Shaping a minibinder against the strands of sporulation protein YqfC

A tyrosine stood out at the chosen site on sporulation protein YqfC, from an unclassified member of the Bacillota. It lay in a strand, offering both an aromatic ring to lean against and a backbone to pair with, while a second stretch of strand supplied isoleucine and leucine side chains. A minibinder of 94 residues was altered against this surface, one change at a time. All structures and binding outcomes described here came from computer prediction, and none was measured.

The target sequence, which may be one domain of the protein, was: MQREGSAVERERPSVAERLVHALDLPPEVLLNVPKTTLIGNVQVLVENHLGLLQYDPRAMRIRTARGELVITGAGLRIGSILPRELVVDGRIVHVELRR

The starting binder was: SKKKLEIEIMFPITLDDGSSVTVPVRITEEFDLDEDKLEKKIKEEEKEKGDDKITKEIEIKPLNDKKAKVYIKITVEKDGKKKTREAEFIAALN

Folding the sequences together gives this model.
């Protein structure tokens, strides 16, 4: 259960407005988990991540709130590391969430 | 406005003798994006025994107020031989 508690707004939002904002959040943000999308065997998109820990063409390790996401393969490379997405390209063999 | 790039990535590099060295790359850089383009180039060397050394070459080019292109080249020199690892990616400015 994750509540948006940012207080940068000028006016205090109503209960209904806070509920609408919470309902607009993606499920992985609310559950505080990574959302991992495997596209064939060539790309992994990771959303709601906490950054790239280790760069290796055979294995990428990505920090998440629920542990390390380990992507194994060959010729792995990172396309982007953005707040809501991390893209791994290459030949994907195995994807594992450790811990 | 000022934006920051913060990255910490470990680079495991397997040497010709089968051993592995893990090279940390830590970047903490600020950019004032109201100025003209501010490309940054960073070179770090760590000398070992004899002629052995580890070199990190980092180039950061802001693309806009939210993103920068990052290039990293790591060179490990051991026993007269070189092993390199390169990475290039788009990263967020905060």
């Amino acid at each position: 259960m994750q509540r948006e508690g940012s207080a940068v707004e000028r006016e205090r939002p109503s209960v209904a407005e806070r509920l609408v904002h919470a309902l607009d959040l993606p499920p992985e943000v609310l559950l505080n988990v990574p959302k991992t999308t495997l596209i064939g065997n060539v790309q992994v998109l990771v959303e709601n991540h906490l950054g790239l820990l280790q760069y290796d063409p055979r294995a990428m390790r990505i920090r998440t709130a629920r542990g390390e996401l380990v992507i194994t393969g060959a010729g792995l490379r990172i396309g982007s590391i953005l707040p809501r997405e991390l893209v791994v390209d290459g030949r994907i063999v195995h994807v594992e969430l450790r811990r | 406005s000022k934006k920051k790039l913060e990255i910490e990535i470990m680079f495991p590099i397997t040497l010709d003798d089968g051993s592995s060295v893990t090279v940390p790359v830590r970047i903490t850089e600020e950019f004032d994006l109201d100025e003209d383009k501010l490309e940054k180039k960073i070179k770090e060397e760590e000398k070992e025994k004899g002629d052995d050394k580890i070199t990190k070459e980092i180039e950061i080019k802001p693309l806009n107020d939210k993103k920068a292109k990052v290039y990293i080249k790591i060179t490990v020199e051991k026993d007269g031989k070189k092993k390199t690892r390169e990475a290039e990616f788009i990263a967020a400015l905060n």

The binder met the site mainly through two strands. Its first strand, from I9 to P12, ran along target residues L52 to D56, with the tyrosine, Y55, among them. Its seventh strand, from F89 to A92, ran along target residues I78 to P83. Binder residues K67, R85 and A87 added contacts with target L82, P57 and Y55, respectively. Each variant was made from the working design, meaning the best one so far, and compared with it.

The first variant carried I9L, in the binder's first strand, where isoleucine rested against target L52, Q54 and Y55. Set beside the working design, it was predicted to be far worse. The leucine variant could not be placed reliably on the target, so no new contacts could be read. Leucine has the same size as isoleucine but branches farther from the backbone, and it favors strands less. The position probably needed a particular shape as well as a nonpolar surface.

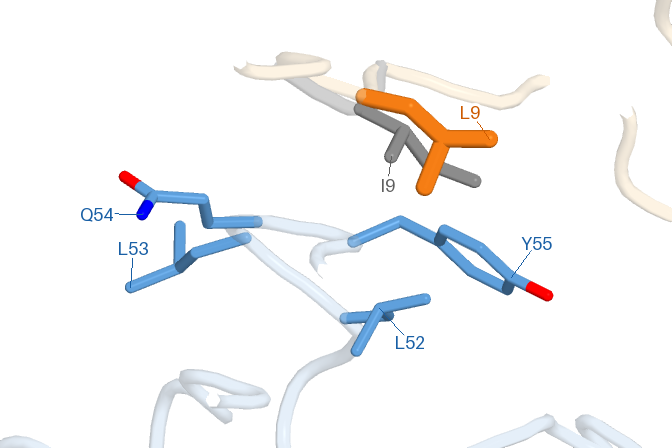
I9L laid onto the earlier design's pose near target L52, L53, Q54 and Y55, with the old side chain gray, the new one orange and target residues blue. Throughout, dashed lines are the polar contacts of just the one model drawn; the text follows the consensus of the predictions, so the two can differ.

F89L changed a phenylalanine in the seventh strand that lay against target I78 and I81. It weakened predicted affinity greatly, and the binding arrangement became uncertain. Leucine is shorter and lacks the broad face of a ring, so it may have been unable to cover both isoleucines.

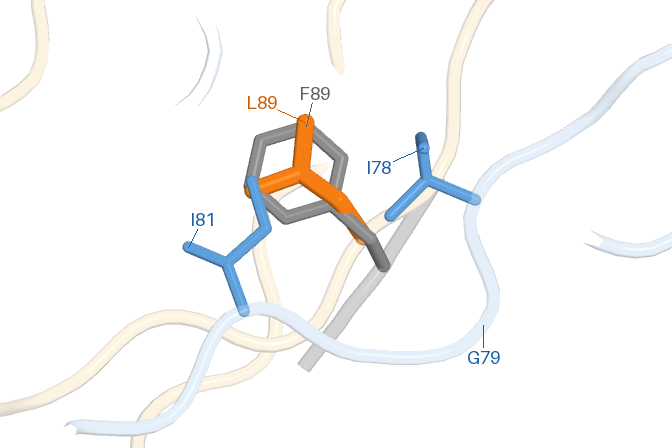
F89L laid onto the earlier design's pose, with target I78, G79 and I81.

A92P lay farther along that strand, where alanine made a backbone hydrogen bond with target I81 and touched L82 and P83. In the prediction it appeared highly unfavorable to binding, and no dependable complex emerged. Proline has no amide hydrogen to donate and its ring restricts the backbone, either of which could have upset the pairing with I81.

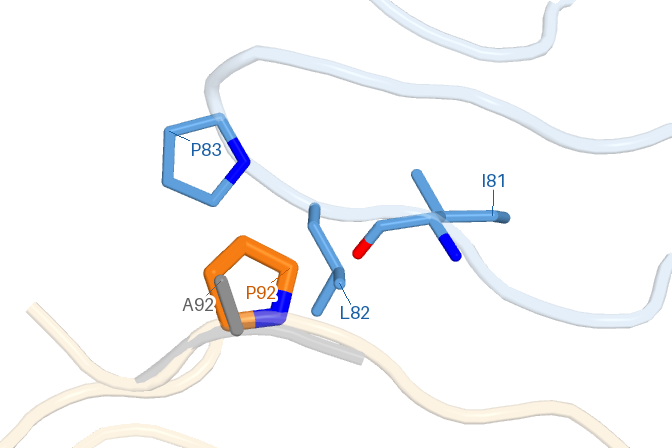
A92P laid onto the earlier design's pose, with target I81, L82 and P83.

I90L altered a residue whose backbone was hydrogen bonded to target G79 and I81 while its side chain met S80. Its computed effect was to weaken binding, and the variant's position on the target was left in doubt. Leucine can make the same backbone bonds in principle. Isoleucine, however, branches at the beta carbon, the first of the side chain, and this may have helped keep the strand extended for pairing.

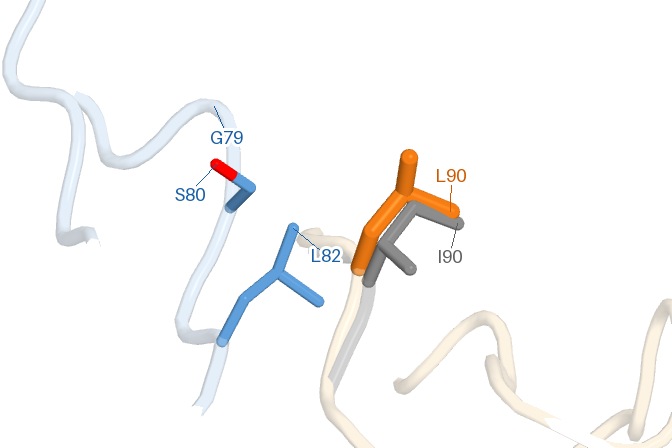
I90L beside target G79, S80 and L82.

A91S added a hydroxyl to the next binder residue, an alanine that only grazed target I81 and L82. With this change the complex was expected to be less stable, and its geometry could not be settled. Such light contact explained little, although a polar group may have been poorly suited to these nonpolar neighbors.

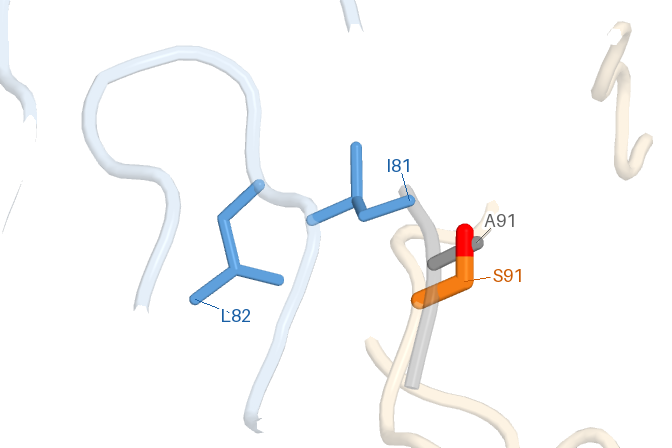
A91S beside target I81 and L82.

F11W enlarged the ring in the binder's first strand that leaned on target Y55. The variant lost a great deal of predicted affinity and had no trustworthy placement. Tryptophan preserved the aromatic character, but its double ring may have been too large for the space beside the tyrosine.

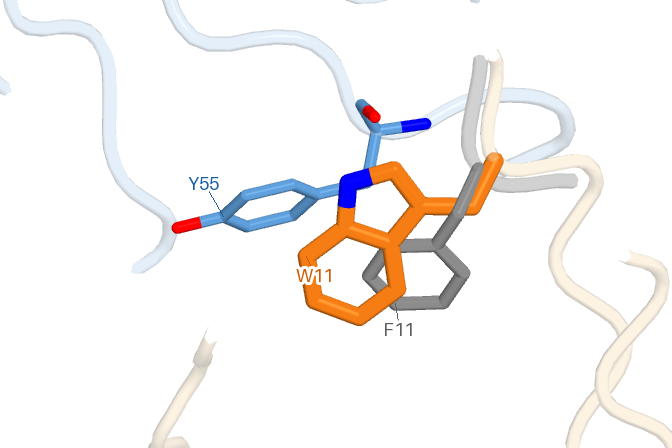
F11W laid onto the earlier design's pose, with target Y55.

F11A cut the same phenylalanine, with its contact to target Y55, down to a methyl group. Against the working design, this variant was computed to be far worse, again without a clear binding arrangement. Alanine presumably left the tyrosine uncovered. Taken with F11W, the result suggested a space that suited a ring of about phenylalanine's size.

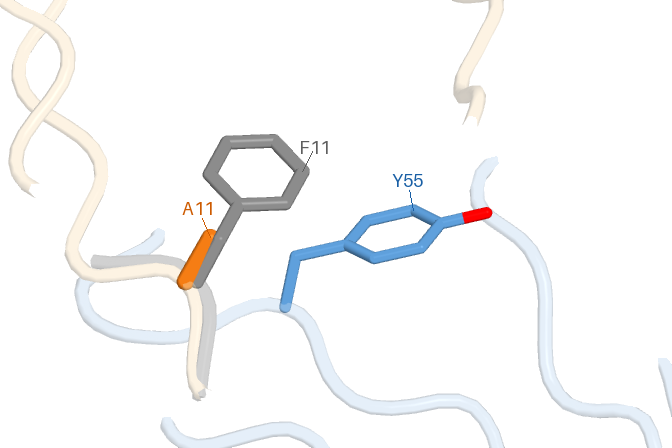
F11A laid onto the earlier design's pose, with target Y55.

A87P fell in the binder loop just before the seventh strand, where alanine also rested on target Y55. It improved predicted affinity and was carried into the working design. The proline only brushed Y55, and binder I9 lost its own contact with that residue, so added packing did not account for the gain. Proline may instead have stiffened the loop in a shape that presented the following strand well.

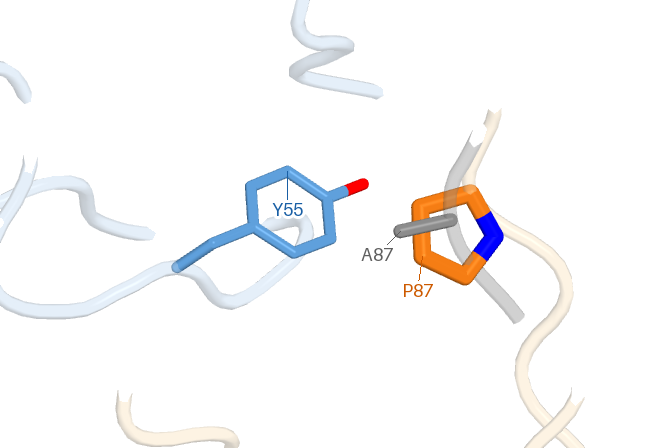
A87P beside target Y55.

A91I placed a larger, nonpolar residue where the binder's alanine lightly touched target I81 and L82. It seemed, in the model, strongly unfavorable to binding, and the complex could not be defined with confidence. Isoleucine usually suits strands, but here its bulk close to the backbone may have crowded the neighboring residues.

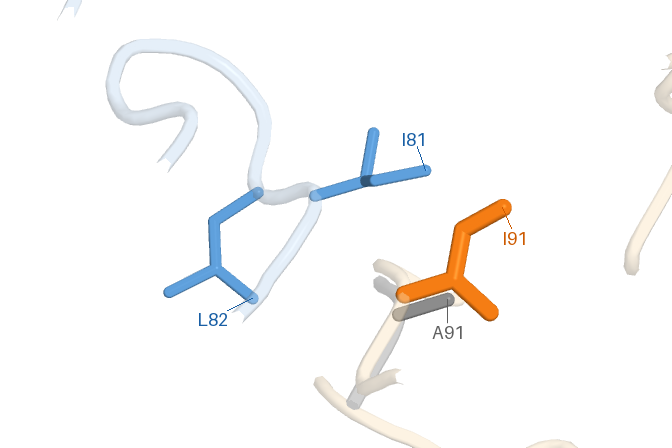
A91I laid onto the earlier design's pose, with target I81 and L82.

I9N put a polar amide in place of the binder isoleucine that now contacted target L52 and Q54. What it did to predicted binding was weaken it sharply, leaving no reliable placement. Asparagine offers less nonpolar surface and is a poor strand former. Like leucine, it lacks a branch at the beta carbon, so both results were consistent with a need for isoleucine's shape.

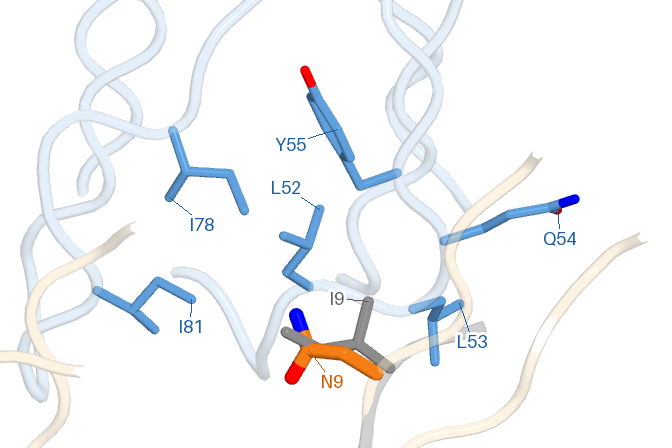
I9N laid onto the earlier design's pose, with target L52, L53, Q54, Y55, I78 and I81.

A92F introduced a large ring at the binder alanine that paired with target I81 and sat against L82 and P83. The resulting complex was expected to be much less stable, and its structure remained unresolved. Unlike proline, phenylalanine retains the amide hydrogen, so the likelier difficulty was a lack of room. Both replacements fitted the idea that this position needed a small residue with an ordinary backbone.

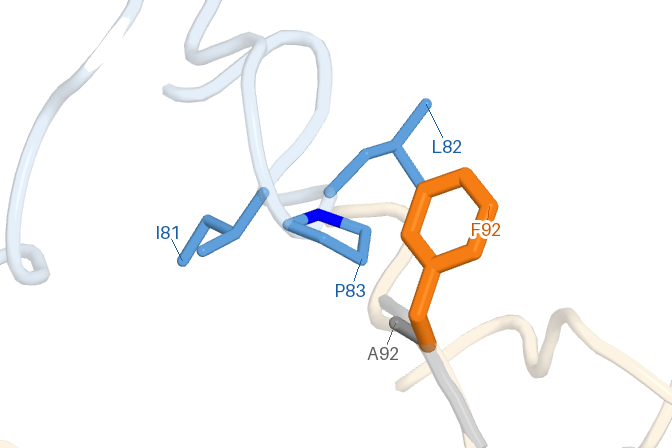
A92F laid onto the earlier design's pose, with target I81, L82 and P83.

P12A removed a proline from the binder's first strand that touched target Q54 and D56. The variant lost predicted affinity. Alanine kept the contact with Q54 and gained a backbone hydrogen bond with Y55, but it no longer reached D56, and binder I9 lost its contact with Q54. The new bond was evidently not enough, perhaps because the proline ring had both supplied packing and held the strand in position.

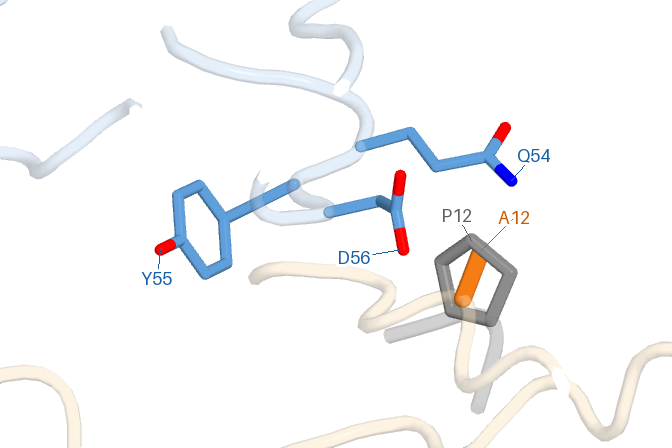
P12A beside target Q54, Y55 and D56.

A92P was then tried in the design containing P87, where the alanine still bonded to the backbone of target I81 and contacted L82 and P83. Relative to the working design, the prediction was far worse, and once more the binder could not be located with assurance. The contrast with A87P was instructive: proline suited a loop, but probably conflicted with a position that took part in strand pairing.

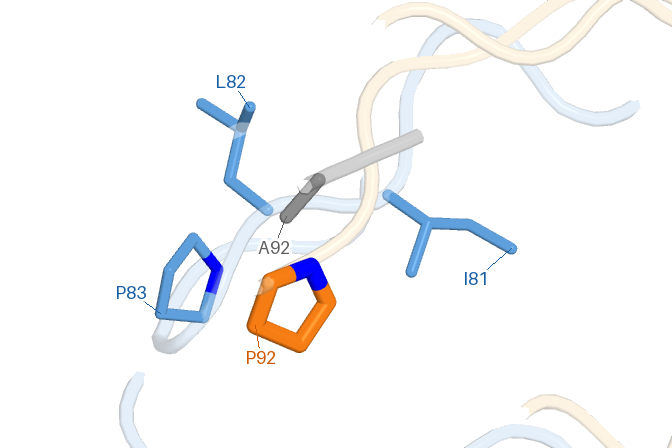
A92P beside target I81, L82 and P83.

M10E replaced a binder methionine whose backbone was hydrogen bonded to target L53 and Y55 and whose side chain lay along Q54. The change raised predicted affinity and joined the working design. Glutamate preserved the backbone bonds and the packing, and it added a hydrogen bond to Q54. A carboxylate can accept a hydrogen bond from a glutamine amide far more readily than methionine can, which was the likely source of the gain.

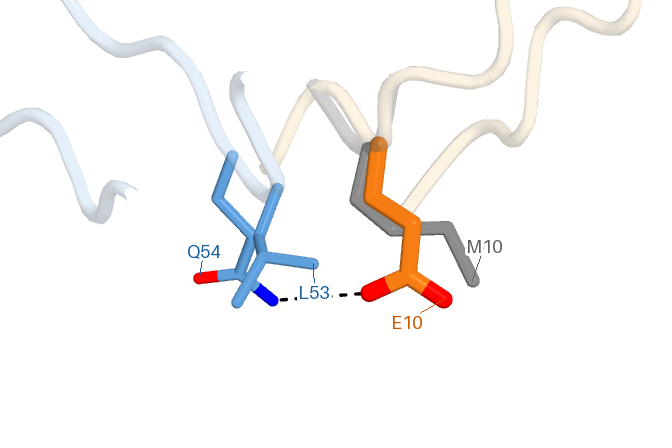
M10E beside target L53 and Q54.

I42V shortened a residue in the binder's third strand that had no persistent contact with the target. It appeared inconsequential for predicted binding and was not adopted. Valine also stayed clear of the target, and as another beta-branched residue it probably supported the strand much as isoleucine had.

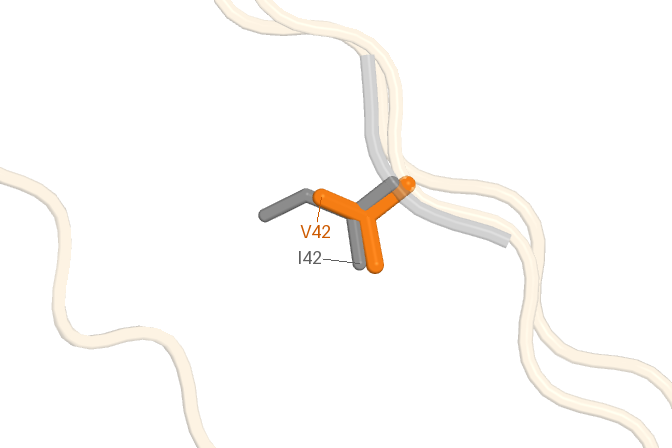
I42V, with no target residue close enough to be drawn.

E10N exchanged the binder's new glutamate, which paired with target L53 and Y55 and both touched and hydrogen bonded to Q54, for a shorter, neutral residue. Its modelled effect was to weaken binding, so glutamate stayed. Asparagine retained the backbone bonds and the packing but lacked the hydrogen bond to Q54. Methionine had lacked it too, which supported the inference that this position rewarded a good acceptor with enough reach.

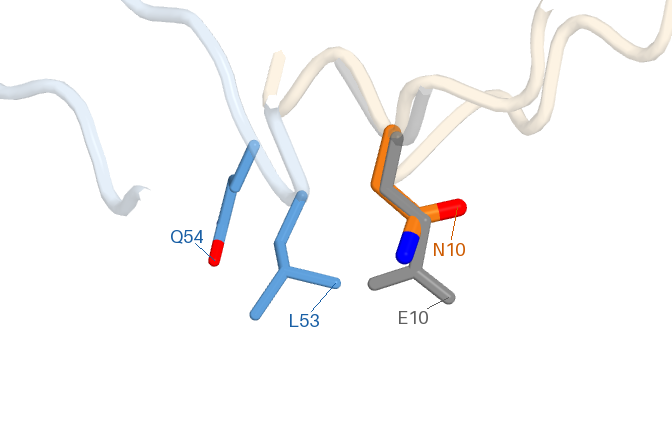
E10N beside target L53 and Q54.

A91M brought a long, flexible side chain to the binder alanine that skimmed target I81 and L82. With methionine present, the complex was expected to be more stable, and the change entered the working design. Contact with I81 and L82 remained slight, so the contacts did not explain the improvement. One reading that fitted all the variants here was that methionine offered nonpolar surface without serine's hydroxyl or isoleucine's bulk near the backbone.

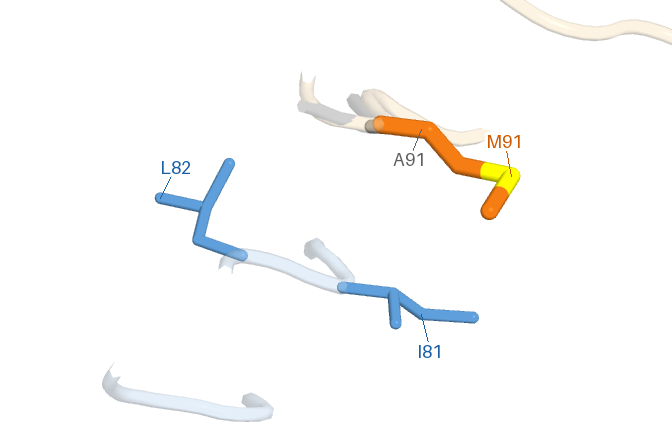
A91M beside target I81 and L82.

K66E reversed a charge in a binder loop, at a lysine that made no lasting contact with the target. The variant kept about the same predicted affinity, and the working design was left as it was. Glutamate did not engage the target either, so the charge here probably mattered little.

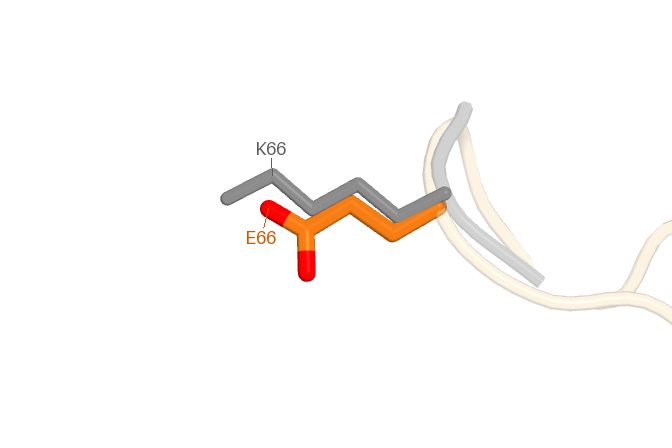
K66E, with no target residue close enough to be drawn.

E57R made the opposite charge reversal in the binder's fourth strand, where the glutamate had no regular partner on the target. It was computed to be roughly equivalent to the working design and was not retained. Arginine likewise found no partner, presumably because the position lay away from the interface.

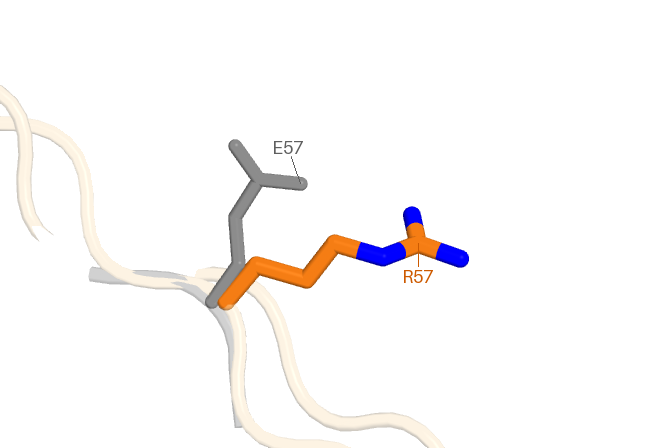
E57R, with no target residue close enough to be drawn.

The best design overall was therefore M10E+A87P+A91M. It was predicted to bind far better than the starting binder, and its interface was modelled with confidence. In that complex binder R85 formed a salt bridge with target D56 and P87 rested on Y55, while P12 no longer touched D56 and I90 no longer bonded to G79.

Its sequence was: SKKKLEIEIEFPITLDDGSSVTVPVRITEEFDLDEDKLEKKIKEEEKEKGDDKITKEIEIKPLNDKKAKVYIKITVEKDGKKKTREPEFIMALN

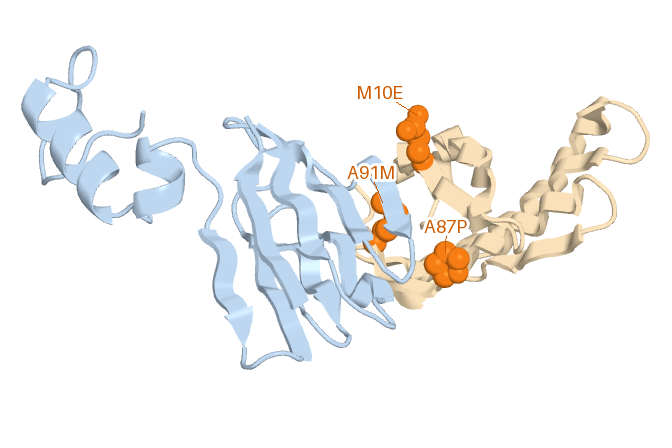
The whole final complex, with the target pale blue, the binder pale orange and the side chains that differ from the start shown as orange spheres.

The predictions favored a binder that paired backbone to backbone with both target strands, through position 10 with L53 and Y55 and through positions 90 and 92 with I81. Along the first of these, they favored isoleucine at binder position 9 against L52 and Q54, glutamate at 10 to hydrogen bond with Q54, phenylalanine at 11 against Y55, and proline at 12. Along the second, they favored phenylalanine at 89 over I78 and I81, isoleucine at 90 beside S80, flexible, nonpolar methionine at 91, and small alanine at 92 against L82 and P83. Proline was preferred in the loop at 87. Binder K67 and R85 also touched the target, but were never varied.

The changes to avoid were leucine in place of I9, F89 or I90, asparagine at 9 or 10, a much larger or smaller side chain at 11, alanine at 12, serine or isoleucine at 91, and proline or a bulky ring at 92. Changes away from the interface made little predicted difference, whereas within the paired strands even a seemingly conservative exchange could be costly.